# Mutating a minibinder against a clostridial MBL fold metallo-hydrolase

The target is an MBL fold metallo-hydrolase from Clostridia.

Target sequence: MEILKKVLLRPDLWALDEVGKTVMYLINGDDKALLIDTGFGLSDLKSIVRELCGEKEIMVVNSHGHVDHDSGNNQFDKVYIGRYDEPEAHLKIDDKEKKRVSDMFFDRYLAAGGKLDNWNPGPSGKVIPLRDNDMIDLGNYRLKVLETPGHSLGSIALLEEKKGWLFTGDSILTWEVWGQLERSAALTIYGDSMKKLVGIKDKVNAVFPAHWDEGRSPAGLKRYELSPDVLTIYADGIEKALESKQNWQDYPFRMGKEEKGGMMKCEYFTIGGIAFDPSRTGREEGEM

Starting binder: MTKFEEFEKAAKEIVENNGLEEAVRKLHKLALEYMIEEGLTPYEAPDAYKVVSEGIAEYLKKQ

Folding the sequences together gives this model.
Amino acid sequence: MEILKKVLLRPDLWALDEVGKTVMYLINGDDKALLIDTGFGLSDLKSIVRELCGEKEIMVVNSHGHVDHDSGNNQFDKVYIGRYDEPEAHLKIDDKEKKRVSDMFFDRYLAAGGKLDNWNPGPSGKVIPLRDNDMIDLGNYRLKVLETPGHSLGSIALLEEKKGWLFTGDSILTWEVWGQLERSAALTIYGDSMKKLVGIKDKVNAVFPAHWDEGRSPAGLKRYELSPDVLTIYADGIEKALESKQNWQDYPFRMGKEEKGGMMKCEYFTIGGIAFDPSRTGREEGEM
Amino acid sequence: MTKFEEFEKAAKEIVENNGLEEAVRKLHKLALEYMIEEGLTPYEAPDAYKVVSEGIAEYLKKQ
């Protein structure tokens, strides 16, 4: 298994698949290249991106501020991130947190001959906040920043309107999105984010999530991309979870050190799903 | 039968006896129960998730 697999999805669009855990995307524009996310930092990502895009400027955007998306940031002089996740982009994880992350996620990295001593995650020296409707211009591609709080407070999507490419980070997956974390938005806010994306669905030809896993993504889907119908599936699915507890299931799996707050819940959609904190839905407890 | 084989058999029955929306819910519930019983996290149970994803794929092929 390659530590970083390069897959050409379109003439100027690459998926960069880090050990089947995190998927980064590279858009090789005429004036600049855009790298979306930096993964766990398990490879010499800068050298690989340079080989694909030549001497042009590489602009780096984090879809959100989680360790599996921003840990290669120290390979680049500056990174951009949604403004409400900017604090996370400055963090350097300590040895305890490195052990927790590697214990949970690095089975394939280690099996591929990776070594923990070679793993040096960290922040970029410069972090620049992005805001809703900011534009990224690569020459022949232009991407609009869409704030989509849910999975994290500062989660963003990027829309290339001409090609209809929508990069959604962890806001849409083929399995349950973790919306139960301390810095996740209330479920009503996540629902509003998905309705916002439904509002631009007619401009979307493909949705590109930041995770794809052979064991977790339904067989028969085209790897790395989803139909725009997934936007409606998520918006409708979250609304159903808000309207009725009938299909809530216990979700005992948590990230981080928070131990209070009772049992988390989840609900699954025809594609994907959500995990969420039932004490922070944004609606009154007991609603039908 | 092993616990995993019992899970696979129950999953096949779910696919055979339900429409897509109900099958998705039941398959995931079954997988969560299996993982809890075996002391596995979602990241430690790719085989359980594969049973779910293949069950869902049966419906997608029919579309």

All structures and binding changes described here are computed predictions, not laboratory measurements.

## Y43F and Y49S

The binder's loop residue Tyr43 packs against target Met104, Phe105 and Trp178, while Tyr49, in helix 3, hydrogen-bonds to target Glu176 and rests on Arg216. Per the model, Y43F with Y49S probably boosts affinity, and this mutant replaces the starting design as the baseline.

Phe43 keeps Phe105 and Trp178, whereas Ser49 only grazes Gly215 and Arg216. Binder Thr41, Lys50 and Ser53 gain contacts. The hydrophobic patch may prefer a ring without a hydroxyl, but neither mutation is isolated.

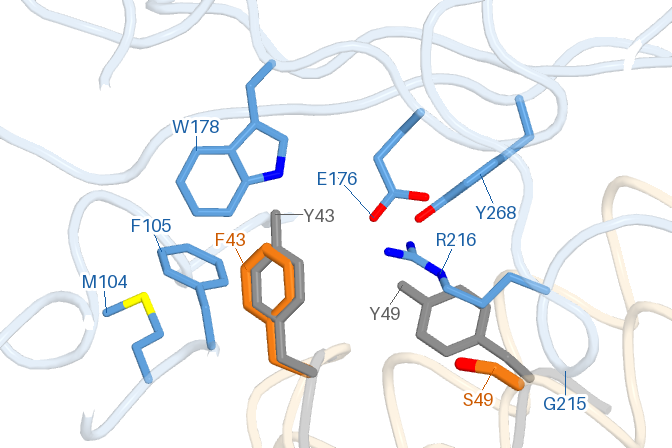
Y43F and Y49S near target Phe105, Trp178, Glu176 and Arg216, with old side chains gray, new ones orange and target residues blue. The close-ups each come from a single predicted structure, whose polar contacts are dashed; some don't hold up in repeat predictions, and the text doesn't count them.

## H28S and S53H

His28, in binder helix 2, lies against target Tyr268; Ser53, in helix 3, hydrogen-bonds to the Gly215 backbone and touches Arg216. The pair seems to diminish predicted affinity sharply.

The model finds no reliable pose. Removing a ring from Tyr268 or crowding the Gly215 loop could be responsible.

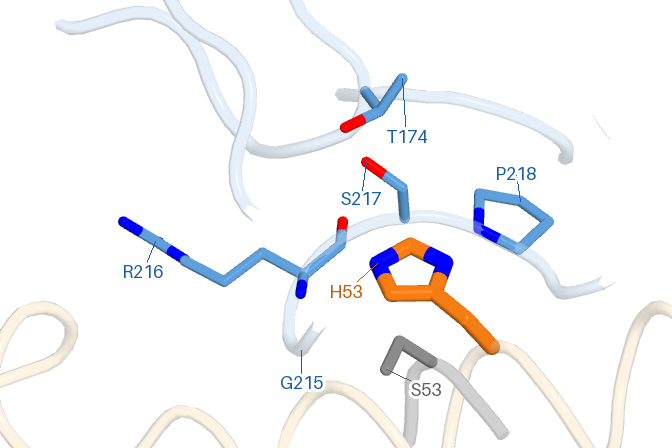
S53H beside target Gly215, Arg216, Ser217 and Pro218.

## T41W and S49E

The binder's loop residue Thr41 touches target Phe253, and Ser49 skims Gly215 and Arg216. Computed for T41W with S49E: much weaker binding.

The binder cannot be placed confidently, so contacts offer no explanation. Tryptophan might be too bulky, or glutamate might repel target Glu176.

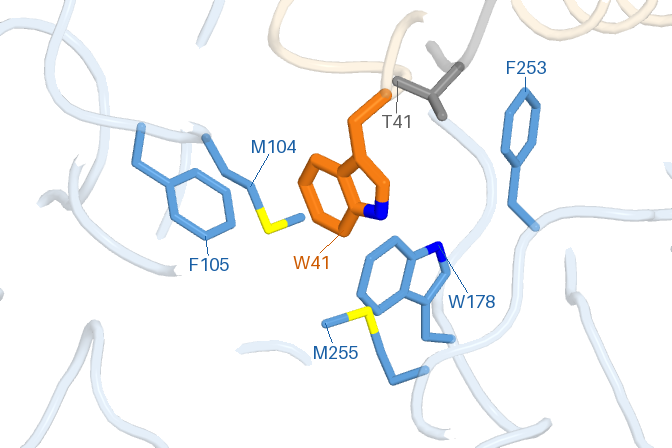
T41W near target Met104, Phe105 and Phe253.

## R25M and L32F

In binder helix 2, Arg25 lies against target Asn247, and Leu32 sits among Gln249, Tyr251, Phe253 and Tyr268. This mutant is predicted to bind far less strongly than the baseline.

No dependable pose emerges. Phenylalanine may overfill a site that suits leucine, though losing arginine's polar tip could also matter.

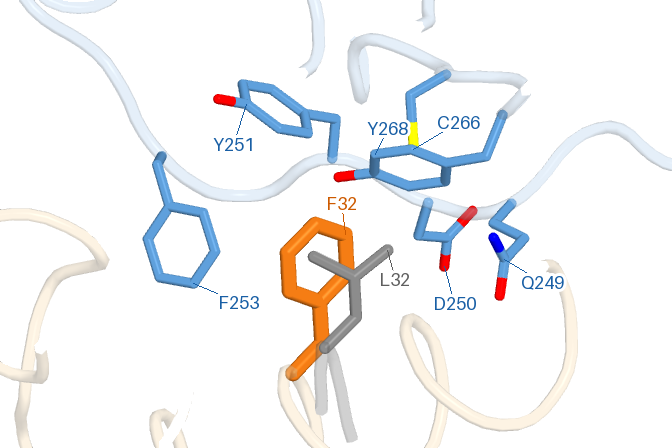
L32F among target Gln249, Tyr251, Phe253 and Tyr268.

## L20A

Leu20, early in binder helix 2, packs against target Thr270. In predicted binding, L20A underperforms the baseline.

Ala20 makes no lasting contact, probably because it is too short, and binder Lys50 stops packing on Gly215. A new salt bridge from binder Glu21 to target Lys240 does not make up the difference.

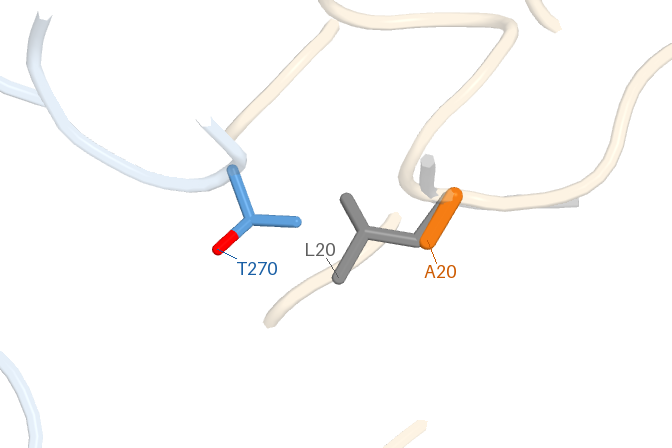
L20A beside target Thr270.

## H28N and L40A

Binder His28 rests on target Tyr268, and the loop residue Leu40 just brushes Phe253. I'd call this pair a loser for predicted binding.

Both replacements keep those contacts, although binder Leu32 loses Gln249. Smaller side chains may cover the aromatic surfaces less well, but the contacts leave the cause unclear.

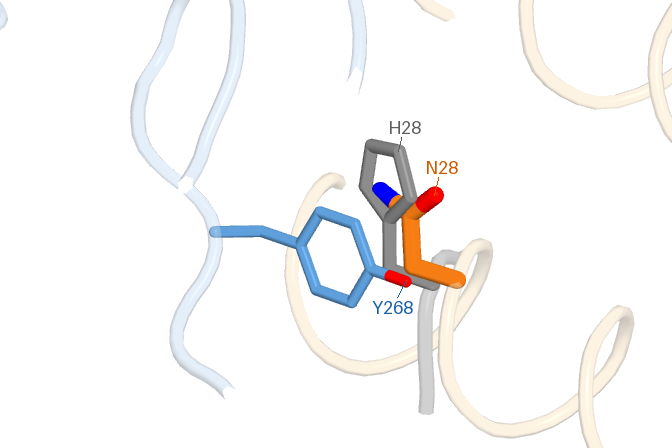
H28N beside target Tyr268.

## S53N

Binder Ser53 hydrogen-bonds to the backbone of target Gly215 and packs against Arg216. Per the model, S53N probably raises affinity, and it joins the baseline.

Asn53 bonds to the Arg216 backbone instead and reaches Pro218. The Glu21 salt bridge to target Lys240 appears, while binder Leu32, Thr41 and Ala57 shed some packing. The longer amide plausibly fits this loop's exposed backbone better.

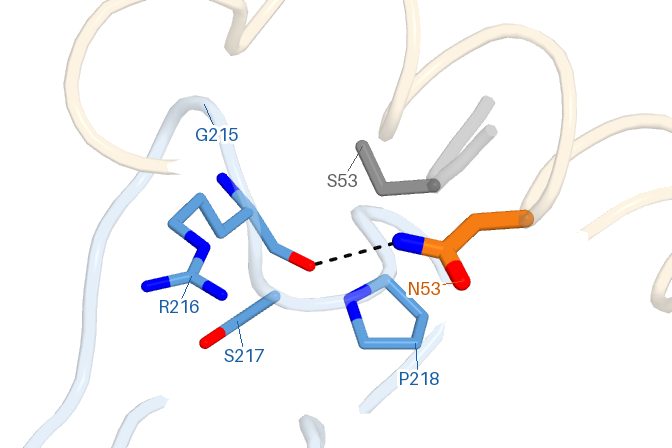
S53N against the target loop from Gly215 to Pro218.

## L20M and F43L

Binder Leu20 contacts target Thr270, and Phe43 contacts Phe105 and Trp178. Together, L20M and F43L seem to cut modelled affinity severely.

Met20 still reaches Thr270, but Leu43 retains only Phe105, and binder Val24 loses Tyr268. This suggests that reaching Trp178 takes an aromatic ring, although methionine may share the blame.

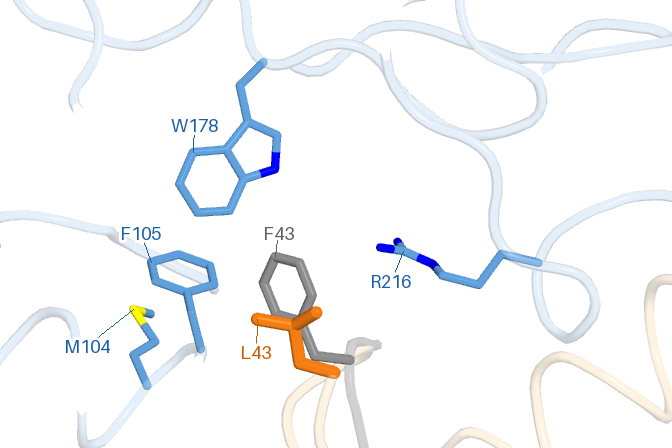
F43L near target Met104, Phe105 and Trp178.

## I36V and S49Y

Ile36, in binder helix 2, packs against target Pro252, and Ser49 now leans on Arg216. Computed for I36V with S49Y: tighter binding. Both mutations enter the baseline.

Val36 touches Pro252 and Phe253. The restored Tyr49 packs against Trp175, Glu176 and Arg216, hydrogen-bonding to the last two. Binder Leu32 regains Tyr251, and Phe43 regains Met104. Tyrosine's ring and hydroxyl look well suited to this partly charged site, so the earlier gain may have come despite Y49S, though valine's share here is unknown.

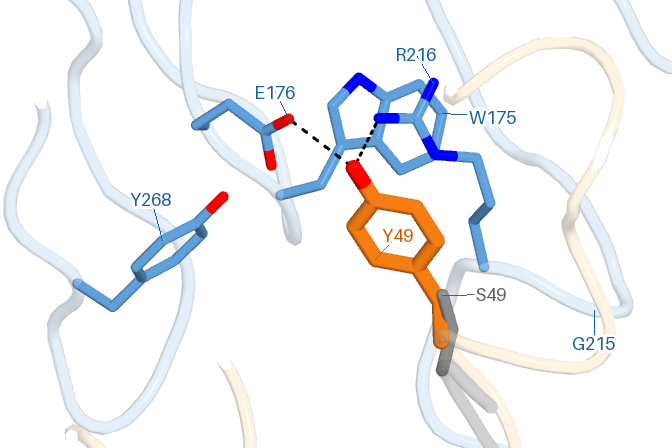
S49Y near target Trp175, Glu176 and Arg216.

## L60E

Leu60, late in binder helix 3, has no persistent target contact. The L60E mutant is predicted to bind about as strongly as the baseline and is not kept.

Glu60 also stays clear of the target, which probably explains why the charge is tolerated.

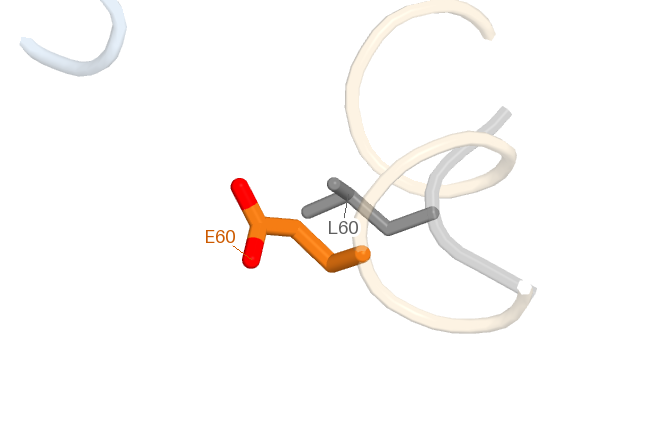
L60E, with no target residue close enough to draw.

## K62R

Lys62, near the binder's C-terminus, makes no steady contact with the target. The mutant's predicted binding parallels the baseline, which stays unchanged.

Arg62 finds no partner either, as expected for a like-charged swap away from the interface.

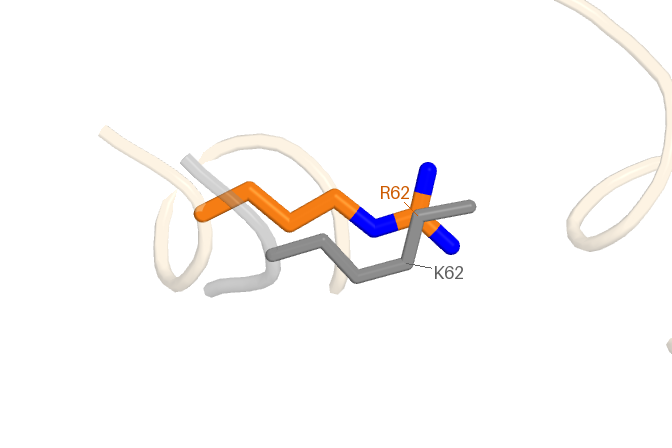
K62R, with no target residue near enough to show.

## T41Y and F43W

Binder Thr41 now only grazes target Phe253, while Phe43 covers Met104, Phe105 and Trp178. I'd call T41Y with F43W neutral for predicted binding, and neither is carried forward.

Tyr41 packs against Met104 and Phe253. Trp43 keeps the whole patch and hydrogen-bonds to the Met104 backbone, but binder Val36 loses Phe253. The larger rings apparently fit without adding a net benefit.

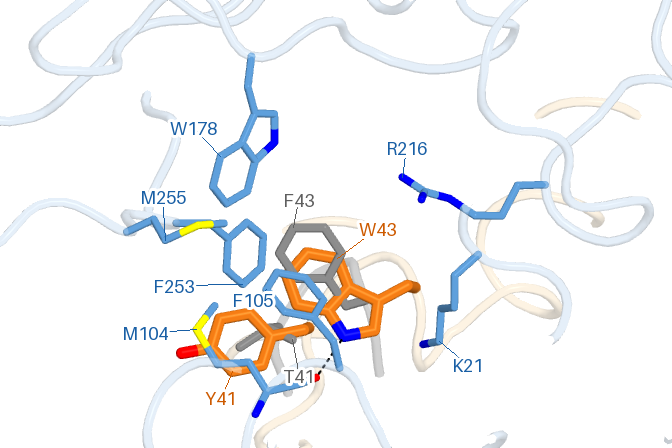
T41Y and F43W near target Met104, Phe105, Trp178 and Phe253.

## P46N and N53F

In binder helix 3, Pro46 rests on target Gly215, and Asn53 bonds to the Arg216 backbone and touches Pro218. Per the model, these mutations probably lower affinity.

Asn46 hydrogen-bonds to Asp213 and Arg216, and binder Pro42 gains a backbone bond to Arg216. Phe53 lies along Arg216, Ser217 and Pro218 but loses its hydrogen bond. Binder Glu21, Val24 and Tyr49 lose Lys240, Thr270 and Trp175, respectively, suggesting that the local gains come with a shifted fit.

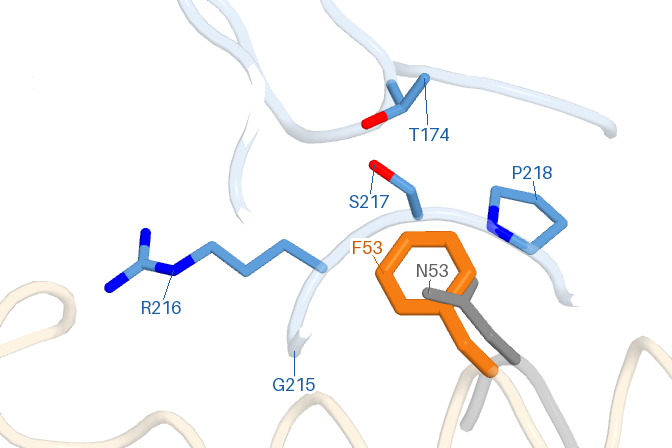
N53F beside target Arg216, Ser217 and Pro218.

## Y49L and K50T

Binder Tyr49 engages target Trp175, Glu176 and Arg216, while Lys50 packs on Gly215 and shares a backbone hydrogen bond with it. The pair seems to diminish predicted affinity.

Leu49 keeps only its packing on Arg216, and Thr50 only the backbone bond. Binder Leu32 trades Tyr251 and Tyr268 for Gln249, and Val36 loses Phe253. Tyrosine's missing hydrogen bonds are a likely cost, though K50T may contribute.

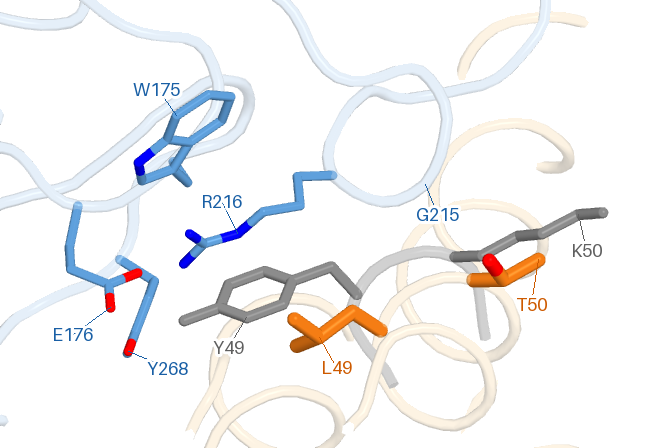
Y49L and K50T near target Trp175, Glu176, Gly215 and Arg216.

## Y49K

Binder Tyr49 hydrogen-bonds to both target Glu176 and Arg216, with its ring against Trp175. Computed for Y49K: far weaker binding.

Lys49 forms a salt bridge with Glu176 but brings its positive charge close to Arg216. Binder Leu32, Val36 and Pro46 also lose contacts. Repulsion and lost ring packing probably outweigh the bridge; neutral tyrosine can partner both charges.

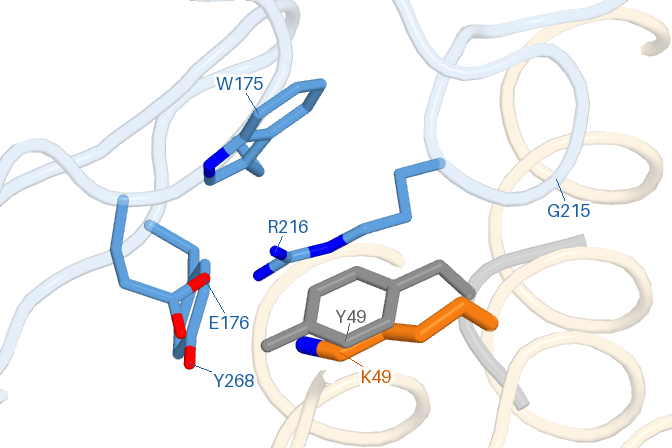
Y49K near target Trp175, Glu176 and Arg216.

## F43W and L60E

Binder Phe43 sits on target Met104, Phe105 and Trp178, and Leu60 lies off the interface. This mutant is expected to bind about as strongly as the baseline and is not adopted.

Trp43 now packs against Phe105, Trp175 and His211, with a backbone hydrogen bond to Lys21; Glu60 remains unengaged. Since L60E alone is neutral, tryptophan looks tolerated, though its placement differs between mutants.

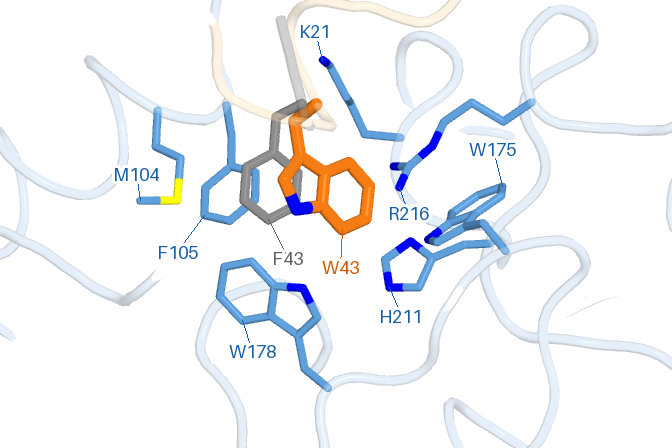
F43W near target Lys21, Phe105, Trp175 and His211.

## L20V

Binder Leu20 packs against target Thr270. In the model, the L20V mutant's binding underperforms the baseline.

Like alanine, valine fails to hold that contact, suggesting that this position needs reach as well as hydrophobicity.

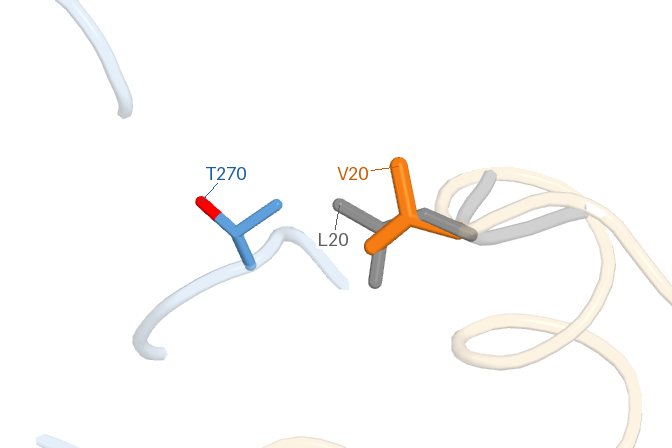
L20V beside target Thr270.

## The final design

The best design carries I36V, Y43F and S53N, with Tyr49 restored. It is predicted to bind far better than the starting design, with a confidently modelled interface.

Final binder: MTKFEEFEKAAKEIVENNGLEEAVRKLHKLALEYMVEEGLTPFEAPDAYKVVNEGIAEYLKKQ

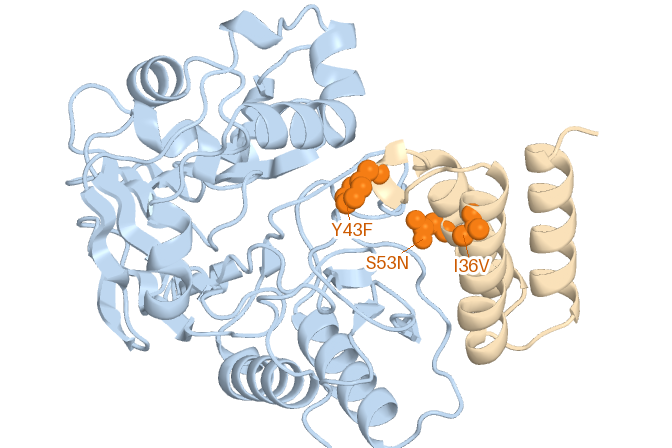
The final complex, with the target pale blue, the binder pale orange and side chains that differ from the start as orange spheres.

## What this target wants

Along binder helix 2, the predictions favor mostly hydrophobic packing: Leu20 reaching target Thr270, Val24 and His28 on Tyr268, Leu32 among Tyr251, Phe253 and Tyr268, and Met35 and Val36 on Phe253. Binder Glu21 and Arg25 add polar links to target Lys240 and Asn247.

In the binder's loop, they favor an aromatic at 43 against target Met104, Phe105 and Trp178, where phenylalanine suffices. In helix 3, they favor tyrosine at 49, bridging target Glu176 and Arg216, and asparagine at 53, bonding to the Arg216 backbone. Binder Pro46 and Lys50 hold target Gly215, while positions 60 and 62 tolerate the changes tried.

The clearest things to avoid are a shorter side chain at binder position 20 and lysine at 49. Paired mutations also caution, less conclusively, against replacing His28, enlarging Leu32, putting leucine at 43, using glutamate or leucine at 49, or placing a ring at 53.